# Minibinder variants against a Bacteroidota SRPBCC family protein

A tryptophan on a loop was the most distinctive residue of the site on the target, an SRPBCC family protein from Bacteroidota. Nonpolar strand residues lay beside it, and a nearby helix presented arginines and a histidine.

Target sequence: MTRKFLILSLFLLNAGPAGTQIPKPRATINRVQTDYQGKRVKARQLSVQSEIPMPVEEVWAKVQTPALLEFVAKGMIRFNPMDEGFPEKWEAGKTYSTRMRIWGVLPFGGIHYLKIEKIDESKYQIATHEWDNRAKIWKHEITLKDLGDGRTHYEDTIVIYGGGLTGLITRFARRFYIHRQKRWQIVAEEGID

Starting minibinder, 91 residues: MSKLFIVIRKREVSFFRRGKKVAQMPTSDFLEFADEVYDQVSELSEEARAAFTRRAFRALVEQNAGNVTEPEEFDEEAANSPDSFLLLIDV

In silico complex, binder last:
Amino acid sequence: MTRKFLILSLFLLNAGPAGTQIPKPRATINRVQTDYQGKRVKARQLSVQSEIPMPVEEVWAKVQTPALLEFVAKGMIRFNPMDEGFPEKWEAGKTYSTRMRIWGVLPFGGIHYLKIEKIDESKYQIATHEWDNRAKIWKHEITLKDLGDGRTHYEDTIVIYGGGLTGLITRFARRFYIHRQKRWQIVAEEGID
Amino acid sequence: MSKLFIVIRKREVSFFRRGKKVAQMPTSDFLEFADEVYDQVSELSEEARAAFTRRAFRALVEQNAGNVTEPEEFDEEAANSPDSFLLLIDV
């Protein structure tokens, strides 16, 4: 048995049953160029999209809150906000800082910064700019579209640059945004209590 | 109990305990391990997830200890360079 298969077999002993599957969010990754410190650099654009069985106005109200972020990140990233903490509602133009724990147990070295660039009510769009000592560029846009019948199309688009680690960071990001969007199904079903 | 230092580079992941390298593996294999851990624990409680993840890293180190052929000391400056990603976990 290869080391890969041995490790997997060990983990299967602890895995719960595969339940009825919620439709997986669709993710795509494209090569793009962006500017970093006056230079054109090779980056990745990640797009993750799914449908949320919730009216667009309700999704829009929730997505504007740190409480929603913390709920959908649960299980992959735990945030420990610095200074005054996170606000009740994101404020355009503000920069926030936080420490993070990956999977709730692995401290991420350094401070993660999150700037809210724009909250556009007319387009149901939030744009942020995030960075830390490894992710040099993390430009994130959330875009909602009303599908009618109490359903919302939800898309995360992220431009990522991390130097030689760009590919590794993008692979983690793909998992993270798929995780977040799967948890939106729980939000739709149960709320964030 | 001791902390496991995990230094992730573009092509190789190195594991250090008490300042000494105790395992190494290709980065591509480590990323597949990480994906498999997530897939196995994604629906577990936070406590069960944390416990499972710690066991998984312990097993990974044991399975890859044979890849270390020469002594190597942990280099904090190198681990914090822009081309490295440093993680810590109690195992």

All structures were computed, so every effect on binding is a prediction and not a measurement.

In the starting model, binder helix 1 faced target Trp103, Arg171, Arg175 and His179. Helix 2 covered target Trp103, Val105 and Leu106, while strand 4 and the preceding loop reached target Phe108 and Arg134. Each round compared a variant with its parent, the best design up to that point.

## Round 1: p.Tyr38Gln

The predicted outcome of p.Tyr38Gln for target engagement was a large improvement. On binder helix 1, tyrosine had rested against target Met76, Arg175 and His179, hydrogen bonding to the histidine. Glutamine kept that bond and the Met76 contact, and also touched and hydrogen bonded to target Trp103. Its smaller, flexible amide probably suited the polar ring nitrogens of both partners. Binder Val41 also met Trp103, and binder Glu43 paired with target Arg183. This variant became the parent.

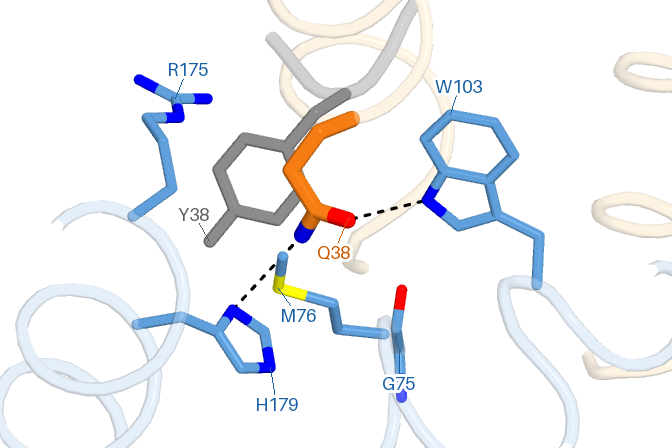
The p.Tyr38Gln site, with the old side chain gray, the new one orange, and target residues including Met76, Trp103 and His179 blue. The close-ups each come from a single predicted structure, whose polar contacts are dashed; the discussion ignores those that don't recur across predictions.

## Round 2: p.Ser42Ala/p.Phe57Arg

The pair p.Ser42Ala/p.Phe57Arg was predicted to render the binder far less potent than the parent. Binder Ser42 on helix 1 had only grazed the target, whereas Phe57 on helix 2 had covered target Trp103 and Leu106. The variant could not be placed reliably. A charge against that nonpolar patch was a plausible cause, though neither mutation was tested alone.

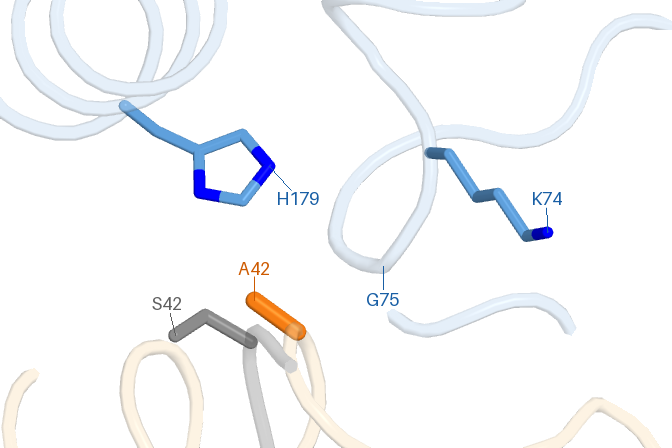
The p.Ser42Ala site with target Lys74, Gly75 and His179.

## Round 3: p.Asp35Glu

Once p.Asp35Glu was introduced, modelled binding became weaker. Aspartate on binder helix 1 had formed salt bridges with target Arg171 and Arg175. Glutamate still touched Arg175 but paired only with Arg171, and binder Glu43 lost its bridge. With charge unchanged, the extra methylene probably placed the carboxylate less well. The parent was kept.

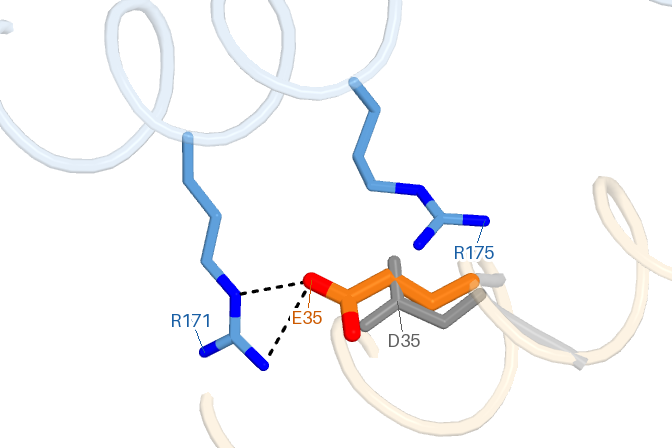
The p.Asp35Glu site with target Arg171 and Arg175.

## Round 4: p.Phe57Arg/p.Asn80Arg

The computed result of p.Phe57Arg/p.Asn80Arg was a large loss of engagement. The mutations replaced the binder's ring over target Trp103 and Leu106 and a helix 3 residue that had made a backbone hydrogen bond to target Arg134. No dependable binding arrangement emerged. Arg57 was common to this loss and round 2, which made it suspect, but another arginine near Arg134 could also have been repulsive.

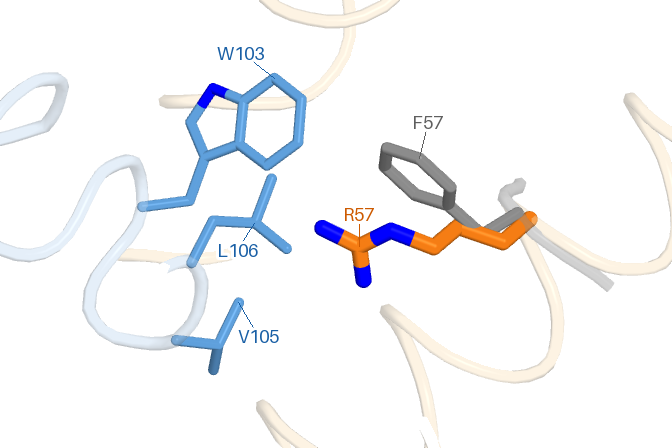
The p.Phe57Arg site with target Trp103, Val105 and Leu106.

## Round 5: p.Ala50Tyr

In the model, p.Ala50Tyr rendered the binder much less potent than the parent. Alanine on binder helix 2 had sat just within reach of target Trp103 and Val105. Tyrosine pressed on Val105, but binder Ile89 lost that same partner and binder Glu46 stopped resting against target Arg78. The ring may have crowded a space better suited to a small residue.

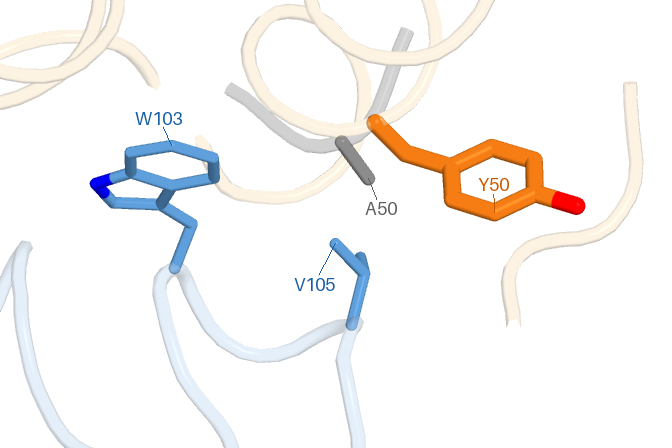
The p.Ala50Tyr site with target Trp103 and Val105.

## Round 6: p.Phe52Asn/p.Ala56Val

With p.Phe52Asn/p.Ala56Val in place, predicted binding became neither tighter nor weaker. On binder helix 2, Phe52 had leaned on target Phe11 and Asn14, while its replacement only brushed Asn14. Binder Val56 picked up Phe11. Either valine compensated or this peripheral contact mattered little. Neither mutation was carried forward.

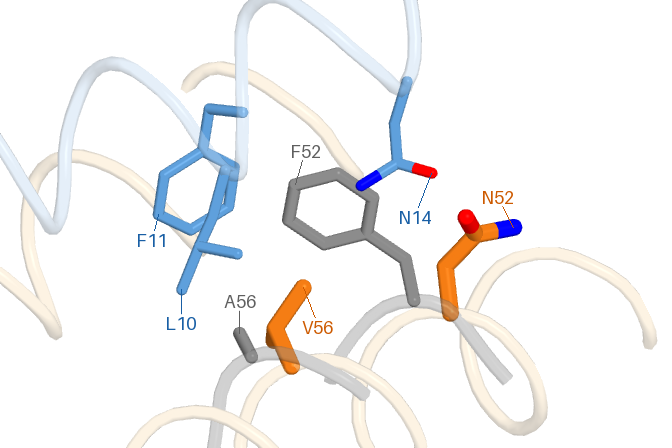
The p.Phe52Asn/p.Ala56Val sites with target Leu10, Phe11 and Asn14.

## Round 7: p.Ile6Arg/p.Phe52Arg

The predicted effect of p.Ile6Arg/p.Phe52Arg on engagement was a large loss. Binder Arg52 held no lasting contact, and Arg6 on strand 1 lay against target Leu106, which isoleucine had scarcely reached. Since round 6 had tolerated removal of Phe52, a charge beside Leu106 or a disturbed binder fold seemed the likelier cause, although the mutations were not separated.

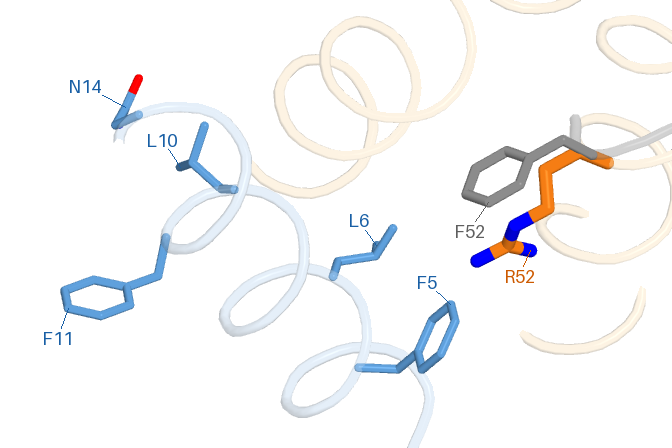
The p.Phe52Arg site with target residues including Leu10, Phe11 and Asn14.

## Round 8: p.Leu31Asp/p.Phe52Ala

The pair p.Leu31Asp/p.Phe52Ala was predicted to make the binder more potent than the parent. On binder helix 1, Leu31 had contacted target Leu168 and Arg171. Aspartate gave up Leu168 and formed salt bridges with target Arg171 and Arg175, while binder Ala52 left the Phe11 patch of the target.

The binder shifted, costing its Asp35 the bridge to Arg171 and its Asp39 the bridge to Arg175. An acid plausibly suited this basic surface, but the charge pairs were redistributed, and neither mutation could take sole credit. Both entered the parent.

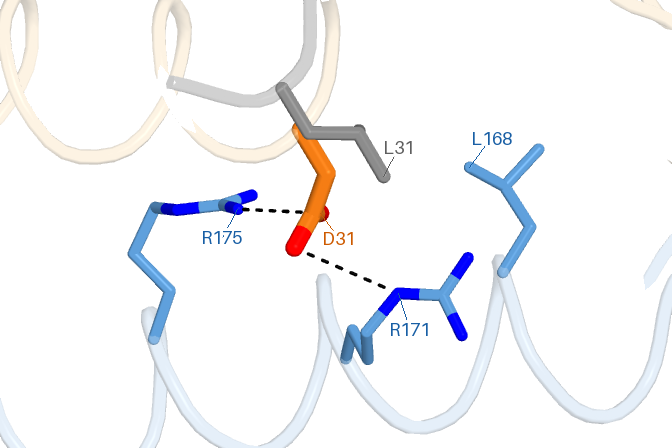
The p.Leu31Asp site with target Leu168, Arg171 and Arg175.

## Round 9: p.Gln38Tyr

Once p.Gln38Tyr was introduced, computed binding became far weaker. The restored tyrosine still touched target Met76 and Trp103 and hydrogen bonded to His179, but the bond to Trp103 and the contact with target Arg175 disappeared. This agreed with round 1 and suggested that touching the tryptophan was no substitute for glutamine's polar fit. Gln38 stayed.

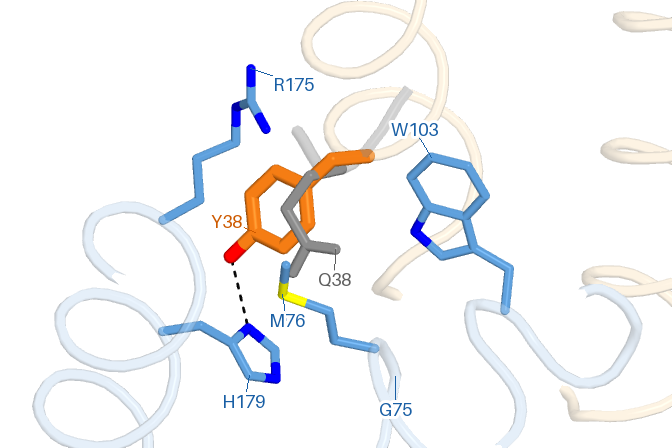
The p.Gln38Tyr site with target Gly75, Met76, Trp103, Arg175 and His179.

## Round 10: p.Thr53Val/p.Leu88Ser

The modelled outcome of p.Thr53Val/p.Leu88Ser was improved engagement. Valine on binder helix 2 sat against target Trp103 and Val105 as threonine had, and exchanging a hydroxyl for a methyl may have matched them better. On strand 4, binder residue 88 only skimmed target Val105, Leu106 and Pro107 before and after. Binder Glu43 regained target Arg183, and binder Phe85 regained target Leu168. The contributions were not separated, and both mutations were carried forward.

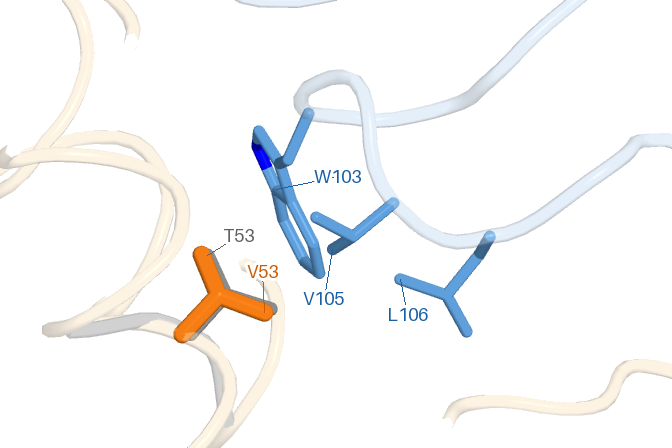
The p.Thr53Val site with target Trp103, Val105 and Leu106.

## Round 11: p.Glu43Asp/p.Phe85Tyr

By prediction, p.Glu43Asp/p.Phe85Tyr left the binder about as potent as the parent. The shorter acid at binder loop position 43 lost its bridge to target Arg183. On strand 4, Tyr85 kept target Phe108 and Leu168, added Arg134 and Leu165, and hydrogen bonded to the Gly109 backbone. The effects may have cancelled, or both may have been small. The parent was retained.

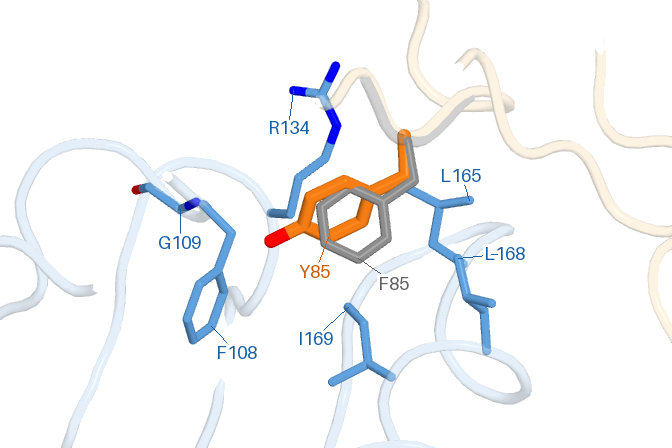
The p.Phe85Tyr site near target Phe108, Gly109, Arg134 and Leu168, with the old binder overlaid on the new pose.

## Round 12: p.Gln38Tyr

When p.Gln38Tyr was introduced into the round 10 parent, predicted binding became weaker. Tyrosine retained target Met76 and His179 but again lacked the Trp103 hydrogen bond and the Arg175 contact. The preference for glutamine thus held in another background, though by less than in round 9.

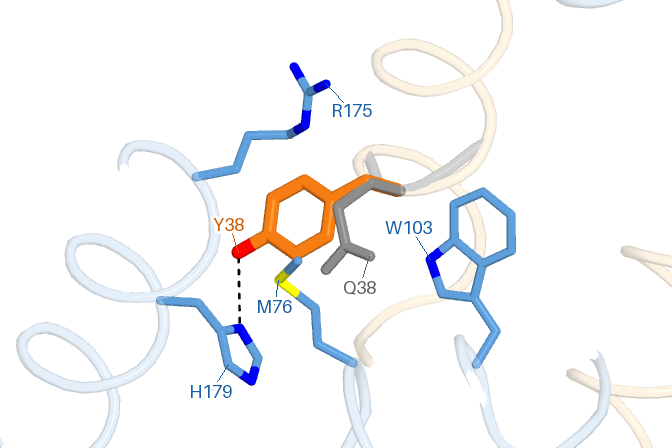
The p.Gln38Tyr site near target Met76, Trp103, Arg175 and His179, with the old binder overlaid on the new pose.

## Round 13: p.Leu87Tyr

The computed outcome of p.Leu87Tyr was essentially unchanged engagement. Leucine on binder strand 4 had touched target Leu106, and tyrosine extended to Ile102 and Pro107 as well. The contacts did not explain why broader coverage brought no benefit. Leucine stayed.

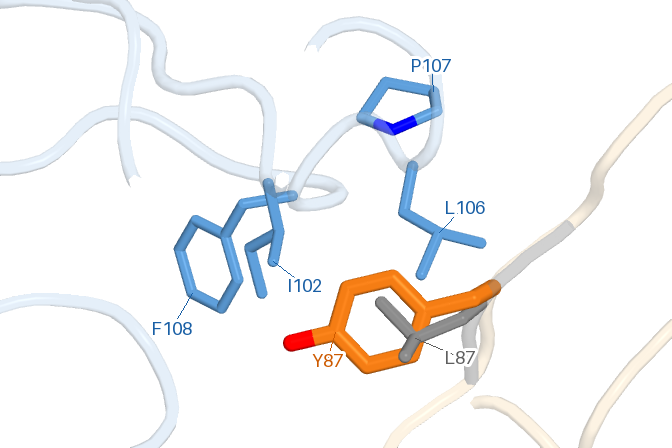
The p.Leu87Tyr site near target Ile102, Leu106 and Pro107, with the old binder overlaid on the new pose.

## Round 14: p.Val53Ile

The mutation p.Val53Ile left the binder's expected potency level with the parent's. Both branched side chains rested on target Trp103 and Val105. Binder Leu87 gained target Ile102, while binder Arg54 lost Val105. The position apparently had room for another carbon without needing it, and valine was kept.

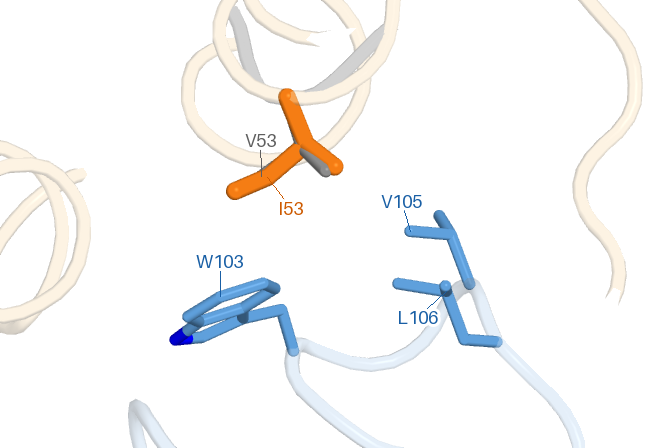
The p.Val53Ile site with target Trp103, Val105 and Leu106.

## Round 15: p.Ile6Trp/p.Asp35Gln

With p.Ile6Trp/p.Asp35Gln in place, modelled binding became much weaker. Neutral binder Gln35 touched target Arg175 but could not preserve aspartate's salt bridge. Binder Trp6 settled against target Leu106, which binder Leu87 no longer reached. Lost charge pairing, crowding by the indole, or both could have been responsible.

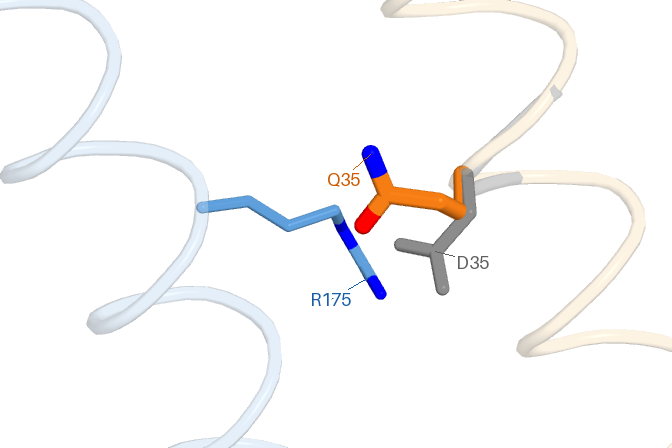
The p.Asp35Gln site near target Arg175, with the old binder overlaid on the new pose.

## Round 16: p.Ser81Trp/p.Ser84Ile

The predicted consequence of p.Ser81Trp/p.Ser84Ile was a large loss of engagement. Both binder loop serines had made backbone hydrogen bonds to target Arg134. The variant gave no trustworthy complex to inspect. Backbone bonds depend on loop shape, which the bulky replacements may have distorted.

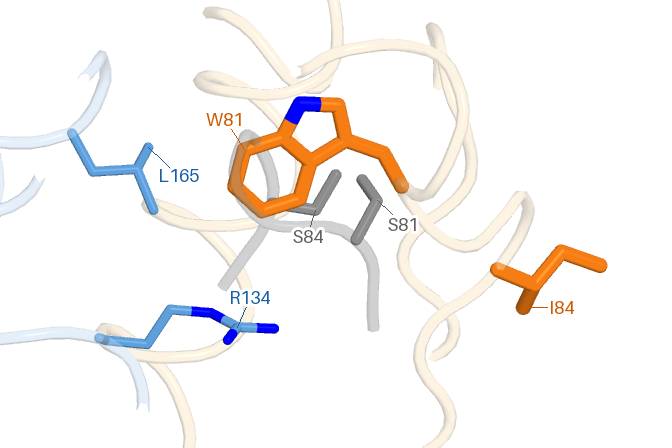
The p.Ser81Trp/p.Ser84Ile sites near target Arg134 and Leu165, with the variant overlaid on the earlier design's pose.

## Round 17: p.Leu87Arg

In the model, p.Leu87Arg left the binder roughly as potent as the parent. Arginine preserved leucine's contact with target Leu106, reached Phe108 and hydrogen bonded to its backbone. Binder Phe85 traded Phe108 for target Leu165 and Ile169. Arginine's aliphatic stem probably stood in for leucine while its polar end found a partner. The parent was unchanged.

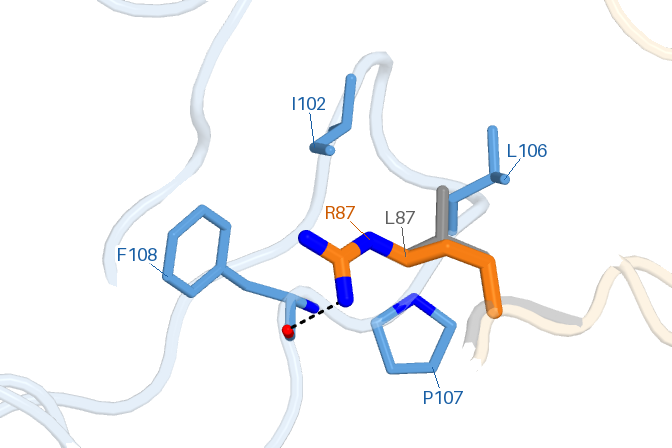
The p.Leu87Arg site near target Leu106 and Phe108, with the old binder overlaid on the new pose.

## Round 18: p.Val41Glu/p.Arg49Ser

Once p.Val41Glu/p.Arg49Ser was introduced, predicted binding became far weaker. Binder Val41 on helix 1 and Arg49 on helix 2 had both flanked target Trp103, with Arg49 also touching target Gly75. Neither replacement maintained contact with the target. Uncovering the tryptophan was a likely cause, though each mutation's share remained unknown.

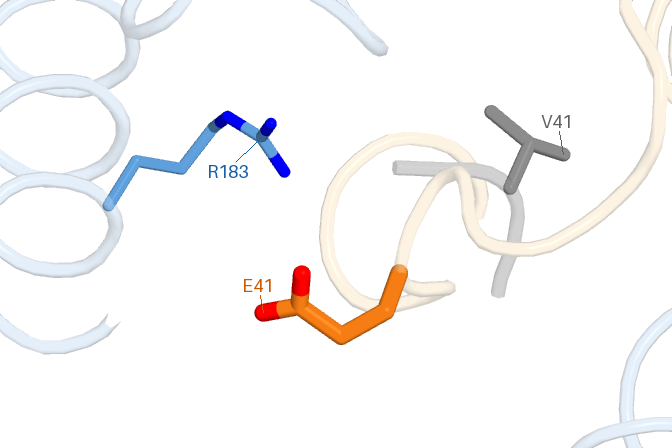
The p.Val41Glu site and target Arg183, with the old binder overlaid on the new pose.

## The final design and the target's preferences

The round 10 variant ranked best overall, with predicted binding far better than the start's. It carried p.Leu31Asp/p.Tyr38Gln/p.Phe52Ala/p.Thr53Val/p.Leu88Ser, and its interface was modelled with confidence.

Final sequence: MSKLFIVIRKREVSFFRRGKKVAQMPTSDFDEFADEVQDQVSELSEEARAAAVRRAFRALVEQNAGNVTEPEEFDEEAANSPDSFLLSIDV

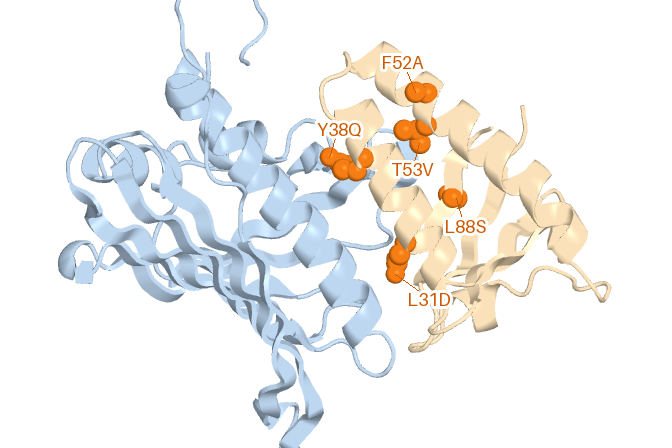
The final complex, with the target pale blue, the binder pale orange, and side chains that differ from the start as orange spheres.

The predictions favored a binder that surrounded target Trp103 with Val37, Val41, Arg49, Phe57 and valine or isoleucine at 53. The best-supported single choice was glutamine over tyrosine at binder position 38, hydrogen bonding to target Trp103 and His179. Opposite target Arg171 and Arg175, they favored aspartates at binder positions 31 and 35, although Asp31 was never tested alone.

The favored binder also kept Asn80, Ser81 and Ser84 beside target Arg134, an aromatic residue at 85, and Ile89 against target Val105 and Leu106. Binder position 87 accepted leucine, tyrosine or arginine, and Phe52 appeared dispensable. The salt bridge from binder Glu43 vanished in neutral and weaker variants alike, making it a poor guide.

The predictions disfavored tyrosine at binder position 50 and a longer acid at 35. On the less certain evidence of paired mutations, they also argued against arginine at 57, arginine or tryptophan at 6, a neutral residue at 35, bulk at 81 and 84, and stripping the tryptophan's cover at binder positions 41 and 49.